Side-chain choices for a nanobody against a DUF86 domain-containing protein

A helical isoleucine stands out in the binding site of this target, a DUF86 domain-containing protein from the Terrabacteria group. Tryptophans and isoleucines of the starting binder, a 122-residue nanobody, gather around it. Every structure and effect described here comes from computational prediction rather than measurement.

Target sequence: MKDKKYIERIIAYCNKIARYLDGVSNIEAFESNEEKVDAVLLNLEQIGETAKKLSDDIKHNTTTIEWNKIIGLRNLISHEYEGVDLTLIFNVARISIPDLLSKLVKIKI

Starting nanobody: EVQLVESGGGLVQAGGSLRLFCAASGFSLSNYHMAWLRQAPGKRREWVAMIYISGRLYYADSVKDRFTISRDNAKNTVSLQMNSLKPEDTAIYFCAAIRSELGGIFDIKWHWGQGTQVTVSS

The two are predicted to dock like this:
């Protein structure tokens, strides 16, 4: 029951990231726009936090999605001891998040 | 084993059109996100257009409504229709095939073509 709501939230966060990358054609354009960087990082963190709430049942039934790595997205935000790798963030946002979105929309809830 | 070969570049006057093609061999392009990027002299490479495995599209703002990316899985090709060309579209255009290896969010693999020159004269 709650898994449907959480999947829909993750889908919404993915779509927001796609929208924030409108007009961002390279890493230099991304790095220079602090507001877009912060928005992308926040939504990546929310994807990870929301994925933690998913039941084991749905995670076991969706093996094409690496949920452990998605849950770990919050570590990309953390400045535990080092700065954030914005090139990695840009590539995740441009490539990996749309890939995740394509898998999420196929989940039957 | 993966090869991408671009074609269709050339010289065209401003306001004109060109269609670029990218032929894939050694793999089925239906399993890859496909993209066109470009690099003008003295500038960094930029994203132009992308068609995801899902069919979802991305276009840079500078080419939106003028360029159309499309995929032909039967011919194993991706194309870029470029209309209303401007001198600022002058660049080497590269085809790229992209996917995450083993479903990993951080392991992104790129395959590139050698590029095709597009020159738009005023």
């Amino acid at each position: 029951m709650k898994d449907k709501k959480y999947i829909e939230r993750i889908i919404a966060y993915c779509n927001k990231i796609a929208r924030y990358l409108d007009g961002v054609s390279n890493i230099e354009a991304f790095e220079s726009n602090e507001e877009k960087v912060d928005a992308v990082l926040l939504n990546l963190e929310q994807i990870g936090e929301t994925a933690k709430k998913l039941s084991d049942d749905i995670k076991h039934n969706t093996t094409t999605i690496e949920w452990n790595k998605i849950i770990g997205l919050r570590n990309l935000i953390s400045h535990e001891y080092e700065g954030v790798d914005l090139t990695l963030i840009f590539n995740v946002a441009r490539i990996s998040i749309p890939d995740l979105l394509s898998k999420l929309v196929k989940i039957k809830i | 084993e993966v090869q991408l070969v671009e074609s269709g570049g050339g010289l065209v006057q401003a306001g004109g059109s060109l269609r670029l093609f990218c032929a894939a061999s050694g793999f089925s392009l239906s399993n890859y996100h496909m993209a066109w990027l470009r690099q003008a002299p003295g500038k960094r490479r930029e994203w132009v257009a992308m068609i995801y495995i899902s069919g979802r599209l991305y276009y840079a703002d500078s080419v939106k409504d003028r360029f159309t990316i499309s995929r032909d899985n039967a011919k194993n090709t991706v194309s870029l229709q470029m209309n209303s060309l401007k001198p600022e579209d002058t660049a080497i255009y590269f085809c790229a095939a992209i996917r995450s290896e083993l479903g990993g969010i951080f392991d992104i693999k790129w395959h590139w073509g050698q590029g095709t020159q597009v020159t738009v004269s005023s």

Residues are numbered sequentially along each chain, without an antibody numbering scheme. The target's isoleucine is Ile95, and it meets the binder's framework Trp47 along with Ile98, Ile108 and Trp110 of the CDR3 loop. Each variant is made from the running best, initially the starting nanobody, and compared with it.

Variant 1. Y52V is predicted to impair binding to the target. The binder's Tyr52, in CDR2, rests against target Pro98 and hydrogen-bonds to the backbone of target Arg94. With valine, no reliable pose emerges, so we can only infer that the ring, its hydroxyl or both are missed.

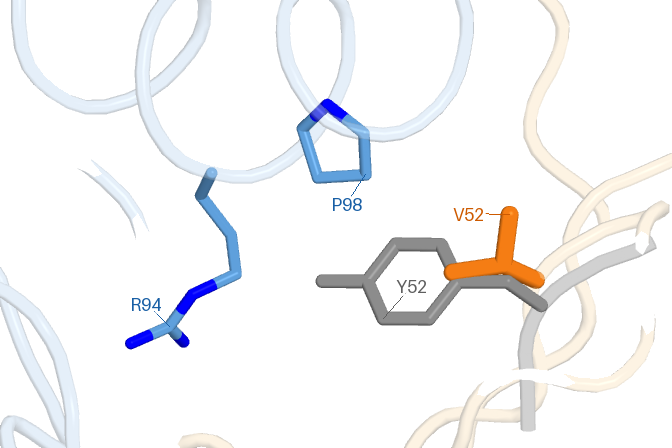
Y52V near target Arg94 and Pro98, with the old side chain in gray, the new one in orange and target residues in blue. The close-ups each come from a single predicted structure, whose polar contacts are dashed; the text follows the consensus of the predictions, so the two can differ.

Variant 2. Engineered into the running best, L102N tightens predicted binding. This CDR3 residue only grazes target Glu66, as either leucine or asparagine, and the binder's Ile105 loses contact with target Leu73. The contacts do not explain the gain. Asn102 is carried forward.

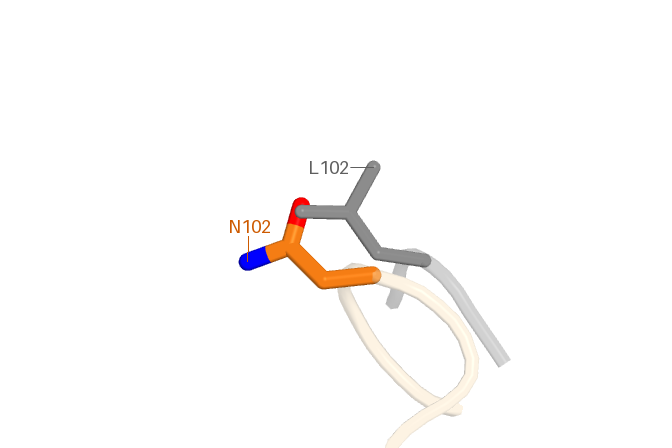
L102N, with no target residue near enough to be drawn.

Variant 3. After Y58R, computed affinity is greatly reduced. In the running best, CDR2's Tyr58 lies against target Arg94 and hydrogen-bonds both to it and to the backbone of target Val24. The variant cannot be placed with confidence. Plausibly, a flexible cation is a poor substitute for a flat ring beside the positively charged Arg94.

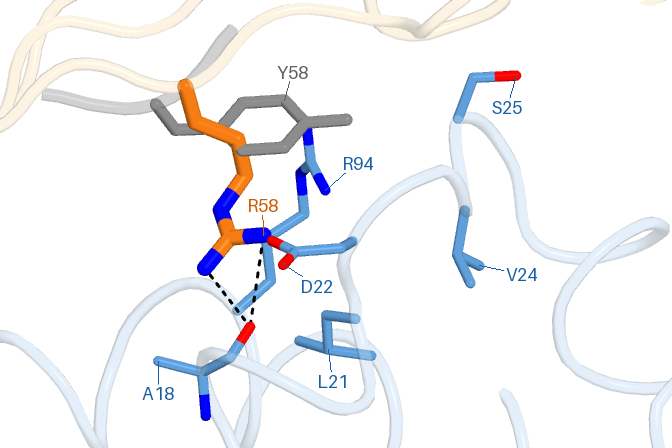
Y58R with nearby target residues, including Val24, Ser25 and Arg94.

Variant 4. Swapped into the running best, G104R impairs modelled binding. Gly104 in CDR3 hardly reaches target Glu66, whereas arginine forms a salt bridge with it. The binder also gains a contact from Tyr58 to target Gly23 and a hydrogen bond from Ser100 to target Asp99. These additions do not account for the loss, though the nearby positive charge of target Lys69 might.

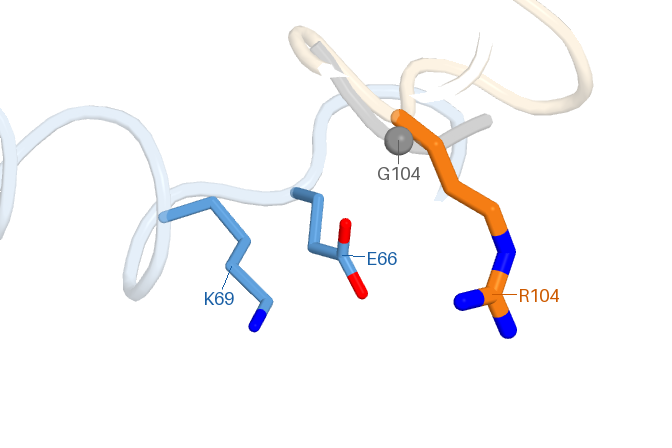
G104R beside target Glu66 and Lys69.

Variant 5. The expected effect of S100L is much stronger binding. Serine at this CDR3 position only brushes target Ser96, while leucine packs against both Ser96 and Asp99, probably filling space that serine leaves open. Elsewhere, the binder's His33 gains a hydrogen bond to target Asp99 and its Met50 reaches target Ile95, although Arg44 loses its packing with target Glu28 and Tyr58 its bond to target Val24. Leu100 joins Asn102 in the running best.

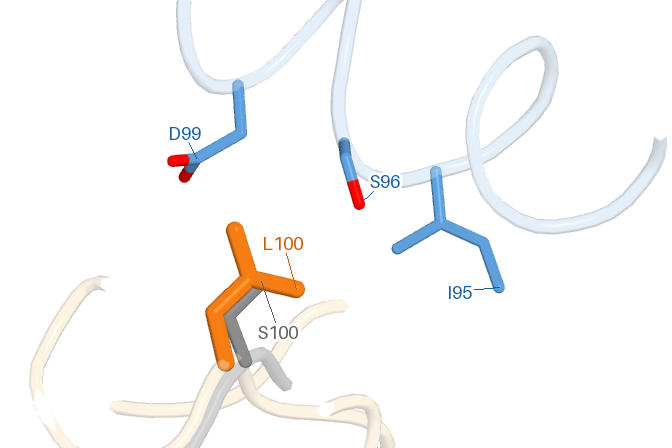
S100L beside target Ile95, Ser96 and Asp99.

Variant 6. The S54Y variant shows reduced predicted binding. Ser54 in CDR2 scarcely meets target Ser102. Tyrosine lies against both Ser102 and Lys103 of the target, and the binder's Tyr52 picks up target Ile95. The added contacts leave the decline unexplained, and serine stays.

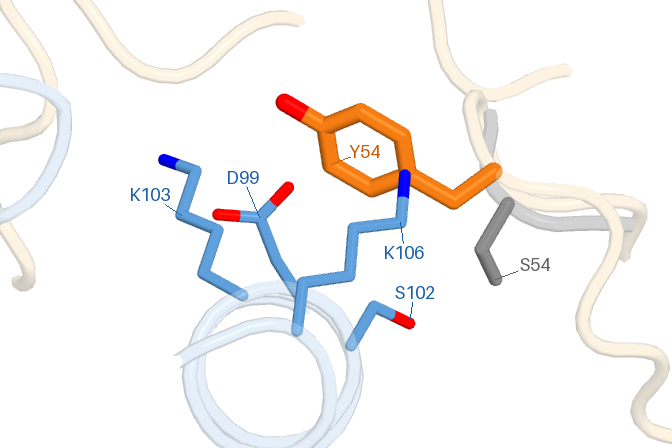
S54Y near target Asp99, Ser102, Lys103 and Lys106.

Variant 7. For I98Y, the prediction is a probable impairment. Either side chain at this CDR3 position touches target Ile95, but with tyrosine the binder's Met50 and Trp110 lose their hold on that residue. Met50 now meets target Arg94, and the binder's Gly103 gains a backbone hydrogen bond with target Glu66. The bulky ring may be crowding its neighbours away from Ile95.

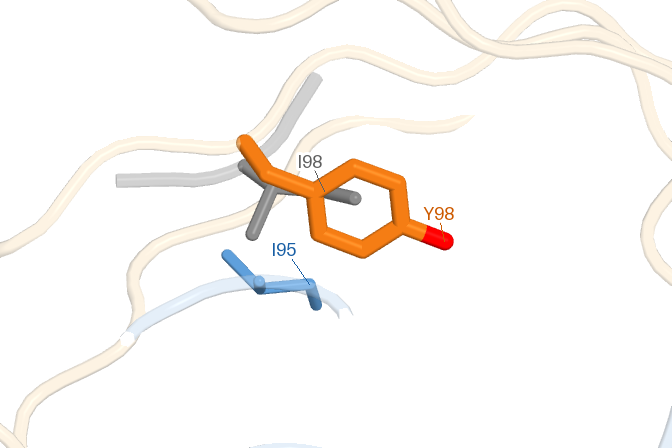
I98Y beside target Ile95.

Variant 8. Introduced into the running best, G104D tightens computed binding. Glycine here only skims target Lys69, whereas aspartate packs against it and forms a salt bridge, taking over from the binder's Asp107. The binder's Gly103 and Tyr58 gain hydrogen bonds to the target backbone at Glu66 and Val24, respectively, while some packing shifts elsewhere. Set beside the arginine result, this suggests that negative charge suits the position. Asp104 is carried forward.

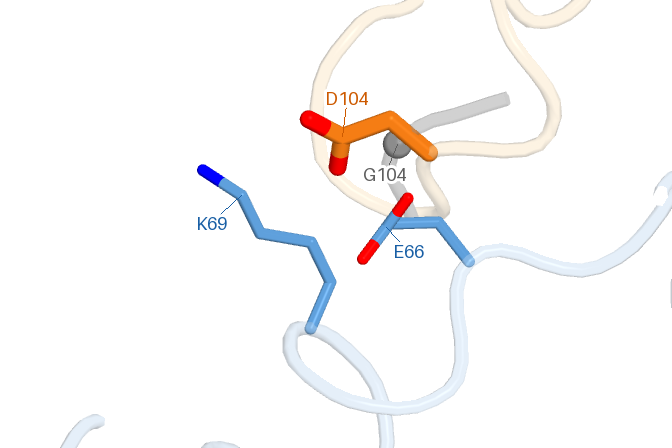
G104D beside target Glu66 and Lys69.

Variant 9. Predicted affinity after D104Q is reduced. Glutamine still leans on target Lys69, but its neutral amide cannot form the salt bridge. The hydrogen bonds just gained by the binder's Gly103 and Tyr58 disappear too. This supports the inference that aspartate contributes charge as well as contact.

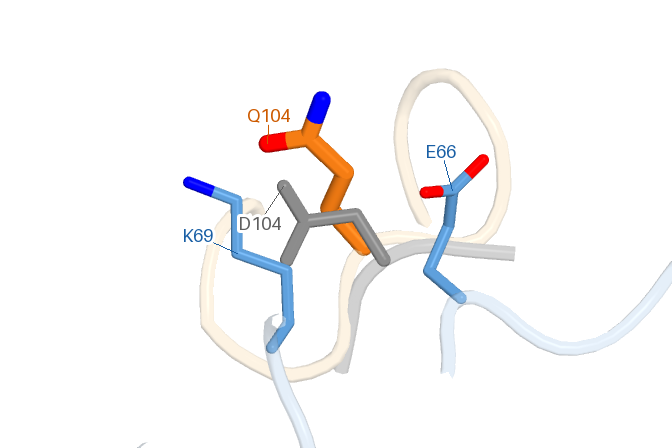
D104Q beside target Glu66 and Lys69.

Variant 10. Placed in the running best, L100R severely impairs modelled binding. Arginine keeps the contact with target Ser96 and trades packing against target Asp99 for a salt bridge, but it also brings positive charge close to target Lys103. The binder's His33 and Gly103 lose hydrogen bonds, and its Phe106 leaves target Lys69. Repulsion and disturbed packing probably outweigh the new ion pair.

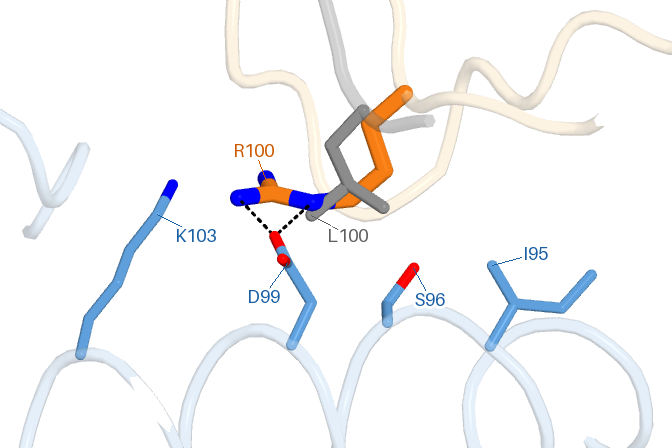
L100R among target Ile95, Ser96, Asp99 and Lys103.

Variant 11. The expected effect of I105F is weaker binding. CDR3's Ile105 nestles among target Lys69, Ile70, Leu73 and Ser96, with its backbone hydrogen-bonded to Ser96. Phenylalanine gives up Lys69, keeps the rest and adds the target's Val92, Ile97 and Leu100. The ring may fit this hollow less comfortably, but the contacts alone do not show why.

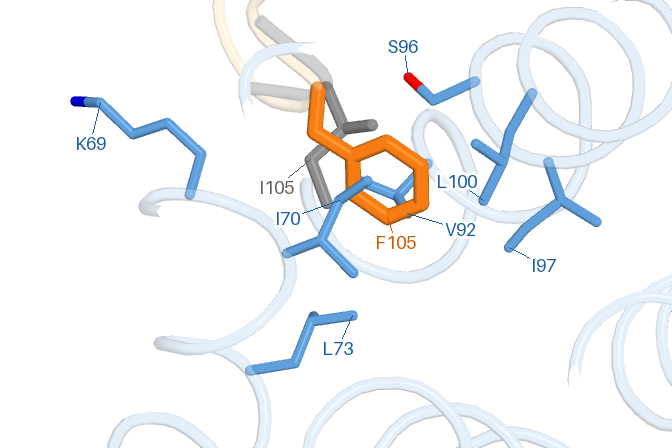
I105F among target Lys69, Ile70, Leu73, Val92, Ser96, Ile97 and Leu100.

Variant 12. The L100V variant shows essentially unchanged predicted binding. Valine sits against target Ser96 and Asp99 as leucine does, so a smaller nonpolar side chain appears sufficient. The running best keeps leucine.

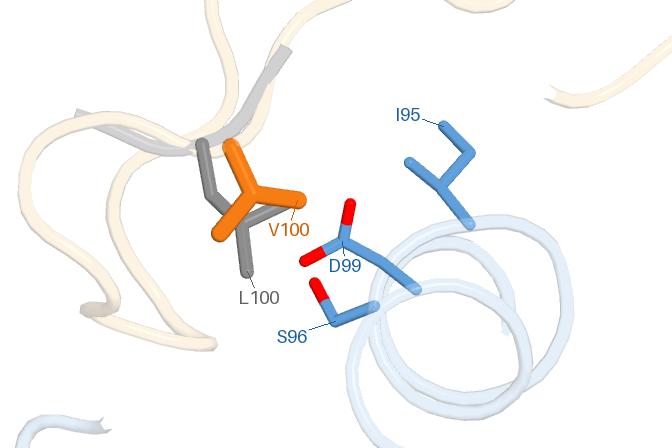
L100V beside target Ile95, Ser96 and Asp99.

Variant 13. Y58F is computed to be a probable wash. Removing the hydroxyl costs the hydrogen bond to target Val24, but the ring keeps target Gly23 and Arg94 and now packs against Val24. The binder's Glu46 also gains a hydrogen bond to target Asn26. Given the arginine result here, the ring seems to matter more than the hydroxyl. Tyrosine is retained.

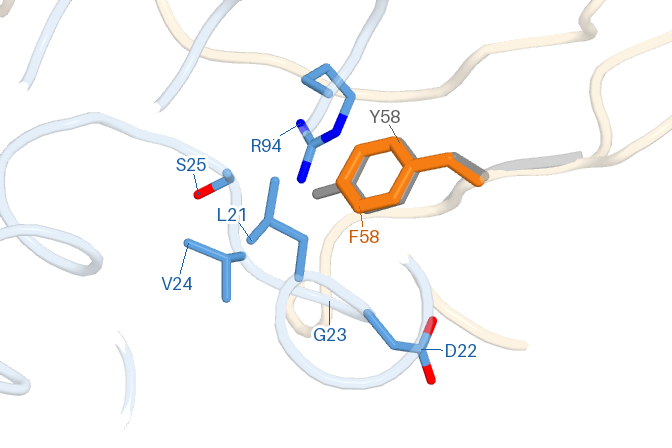
Y58F with nearby target residues, including Gly23, Val24 and Arg94.

Variant 14. Built into the running best, I98L preserves predicted binding. Leucine maintains the contact with target Ile95 and, unlike tyrosine, leaves the neighbouring contacts intact, presumably because it matches isoleucine in size. The binder keeps Ile98.

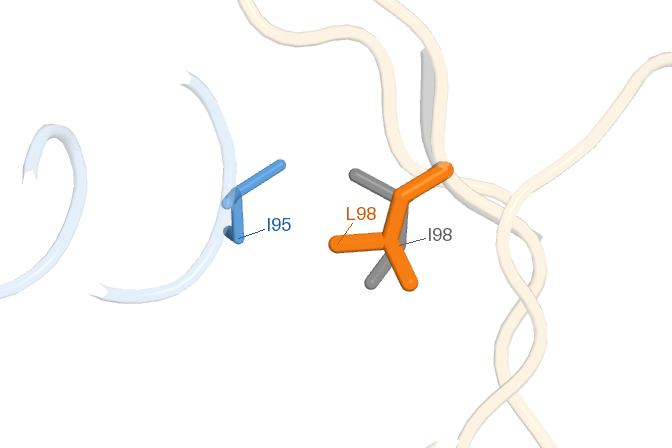
I98L beside target Ile95.

Variant 15. Modelled affinity after L100T is reduced. Threonine still touches target Ser96 and Asp99, and adds hydrogen bonds to Asp99 through its backbone and side chain. Valine has nearly the same shape and is tolerated, which points to polarity. The new bonds may not repay the cost of stripping water from a hydroxyl.

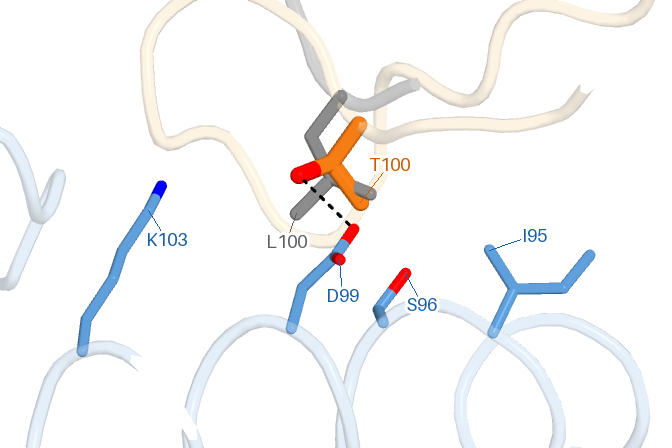
L100T among target Ile95, Ser96, Asp99 and Lys103.

Variant 16. Swapped into the running best, Y52K sharply impairs predicted binding. Tyrosine supplies packing against target Pro98 and a bond to the backbone of target Arg94, while the lysine variant yields no trustworthy pose. As with valine, losing those interactions is a likely cause, and positive charge near Arg94 may add to the penalty.

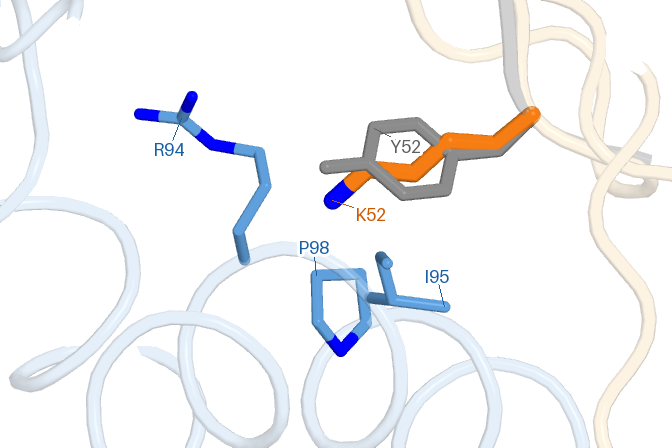
Y52K laid onto the earlier design's pose, near target Arg94, Ile95 and Pro98.

Variant 17. With L100I, binding is expected to be neither stronger nor weaker. Isoleucine covers target Ser96 and Asp99 as leucine and valine do, suggesting that nonpolar character counts for more than the branching pattern. Leucine stays.

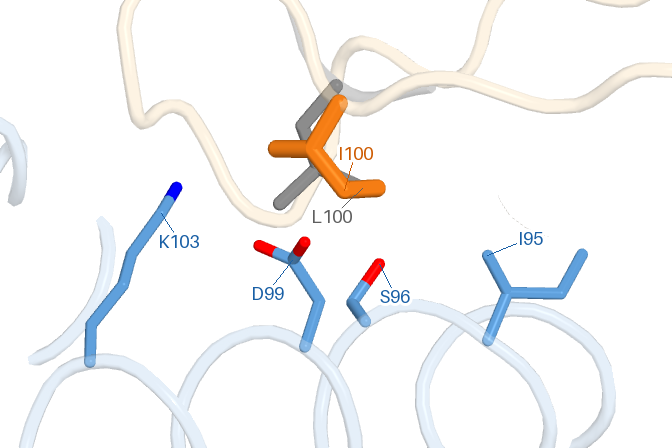
L100I among target Ile95, Ser96, Asp99 and Lys103.

The best design overall is variant 8, which carries the CDR3 replacements S100L, L102N and G104D. It is predicted to bind far better than the starting nanobody, and its interface is modelled with confidence.

Final sequence: EVQLVESGGGLVQAGGSLRLFCAASGFSLSNYHMAWLRQAPGKRREWVAMIYISGRLYYADSVKDRFTISRDNAKNTVSLQMNSLKPEDTAIYFCAAIRLENGDIFDIKWHWGQGTQVTVSS

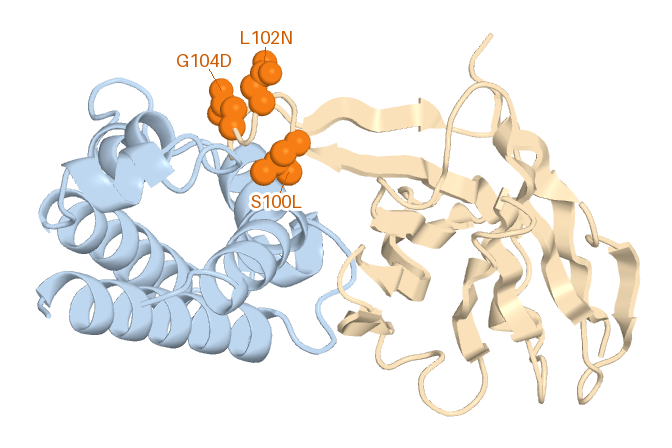
The whole final complex, with the target in pale blue, the binder in pale orange and the side chains that differ from the start as orange spheres.

Against this target, the predictions favor a hydrophobic core of binder residues: Trp47, Ile98, Ile108 and Trp110 around target Ile95, with Ile105 and Phe106 near target Leu73. Of these, only positions 98 and 105 are varied here. Position 98 accepts isoleucine or leucine and 105 prefers isoleucine, while the aromatic replacement tried at each fares worse. In CDR2, by contrast, rings are favored: tyrosine at 52, and tyrosine or phenylalanine at 58, both beside target Arg94.

Around that core, the predictions favor leucine, isoleucine or valine at binder position 100, against target Ser96 and Asp99, and aspartate at 104, facing target Lys69. Asparagine is preferred to leucine at 102, for unclear reasons. They argue against small hydroxyl-bearing side chains at 100, tyrosine at 54, and positive charge at 52, 58, 100 or 104, each of which lies near an arginine or lysine of the target.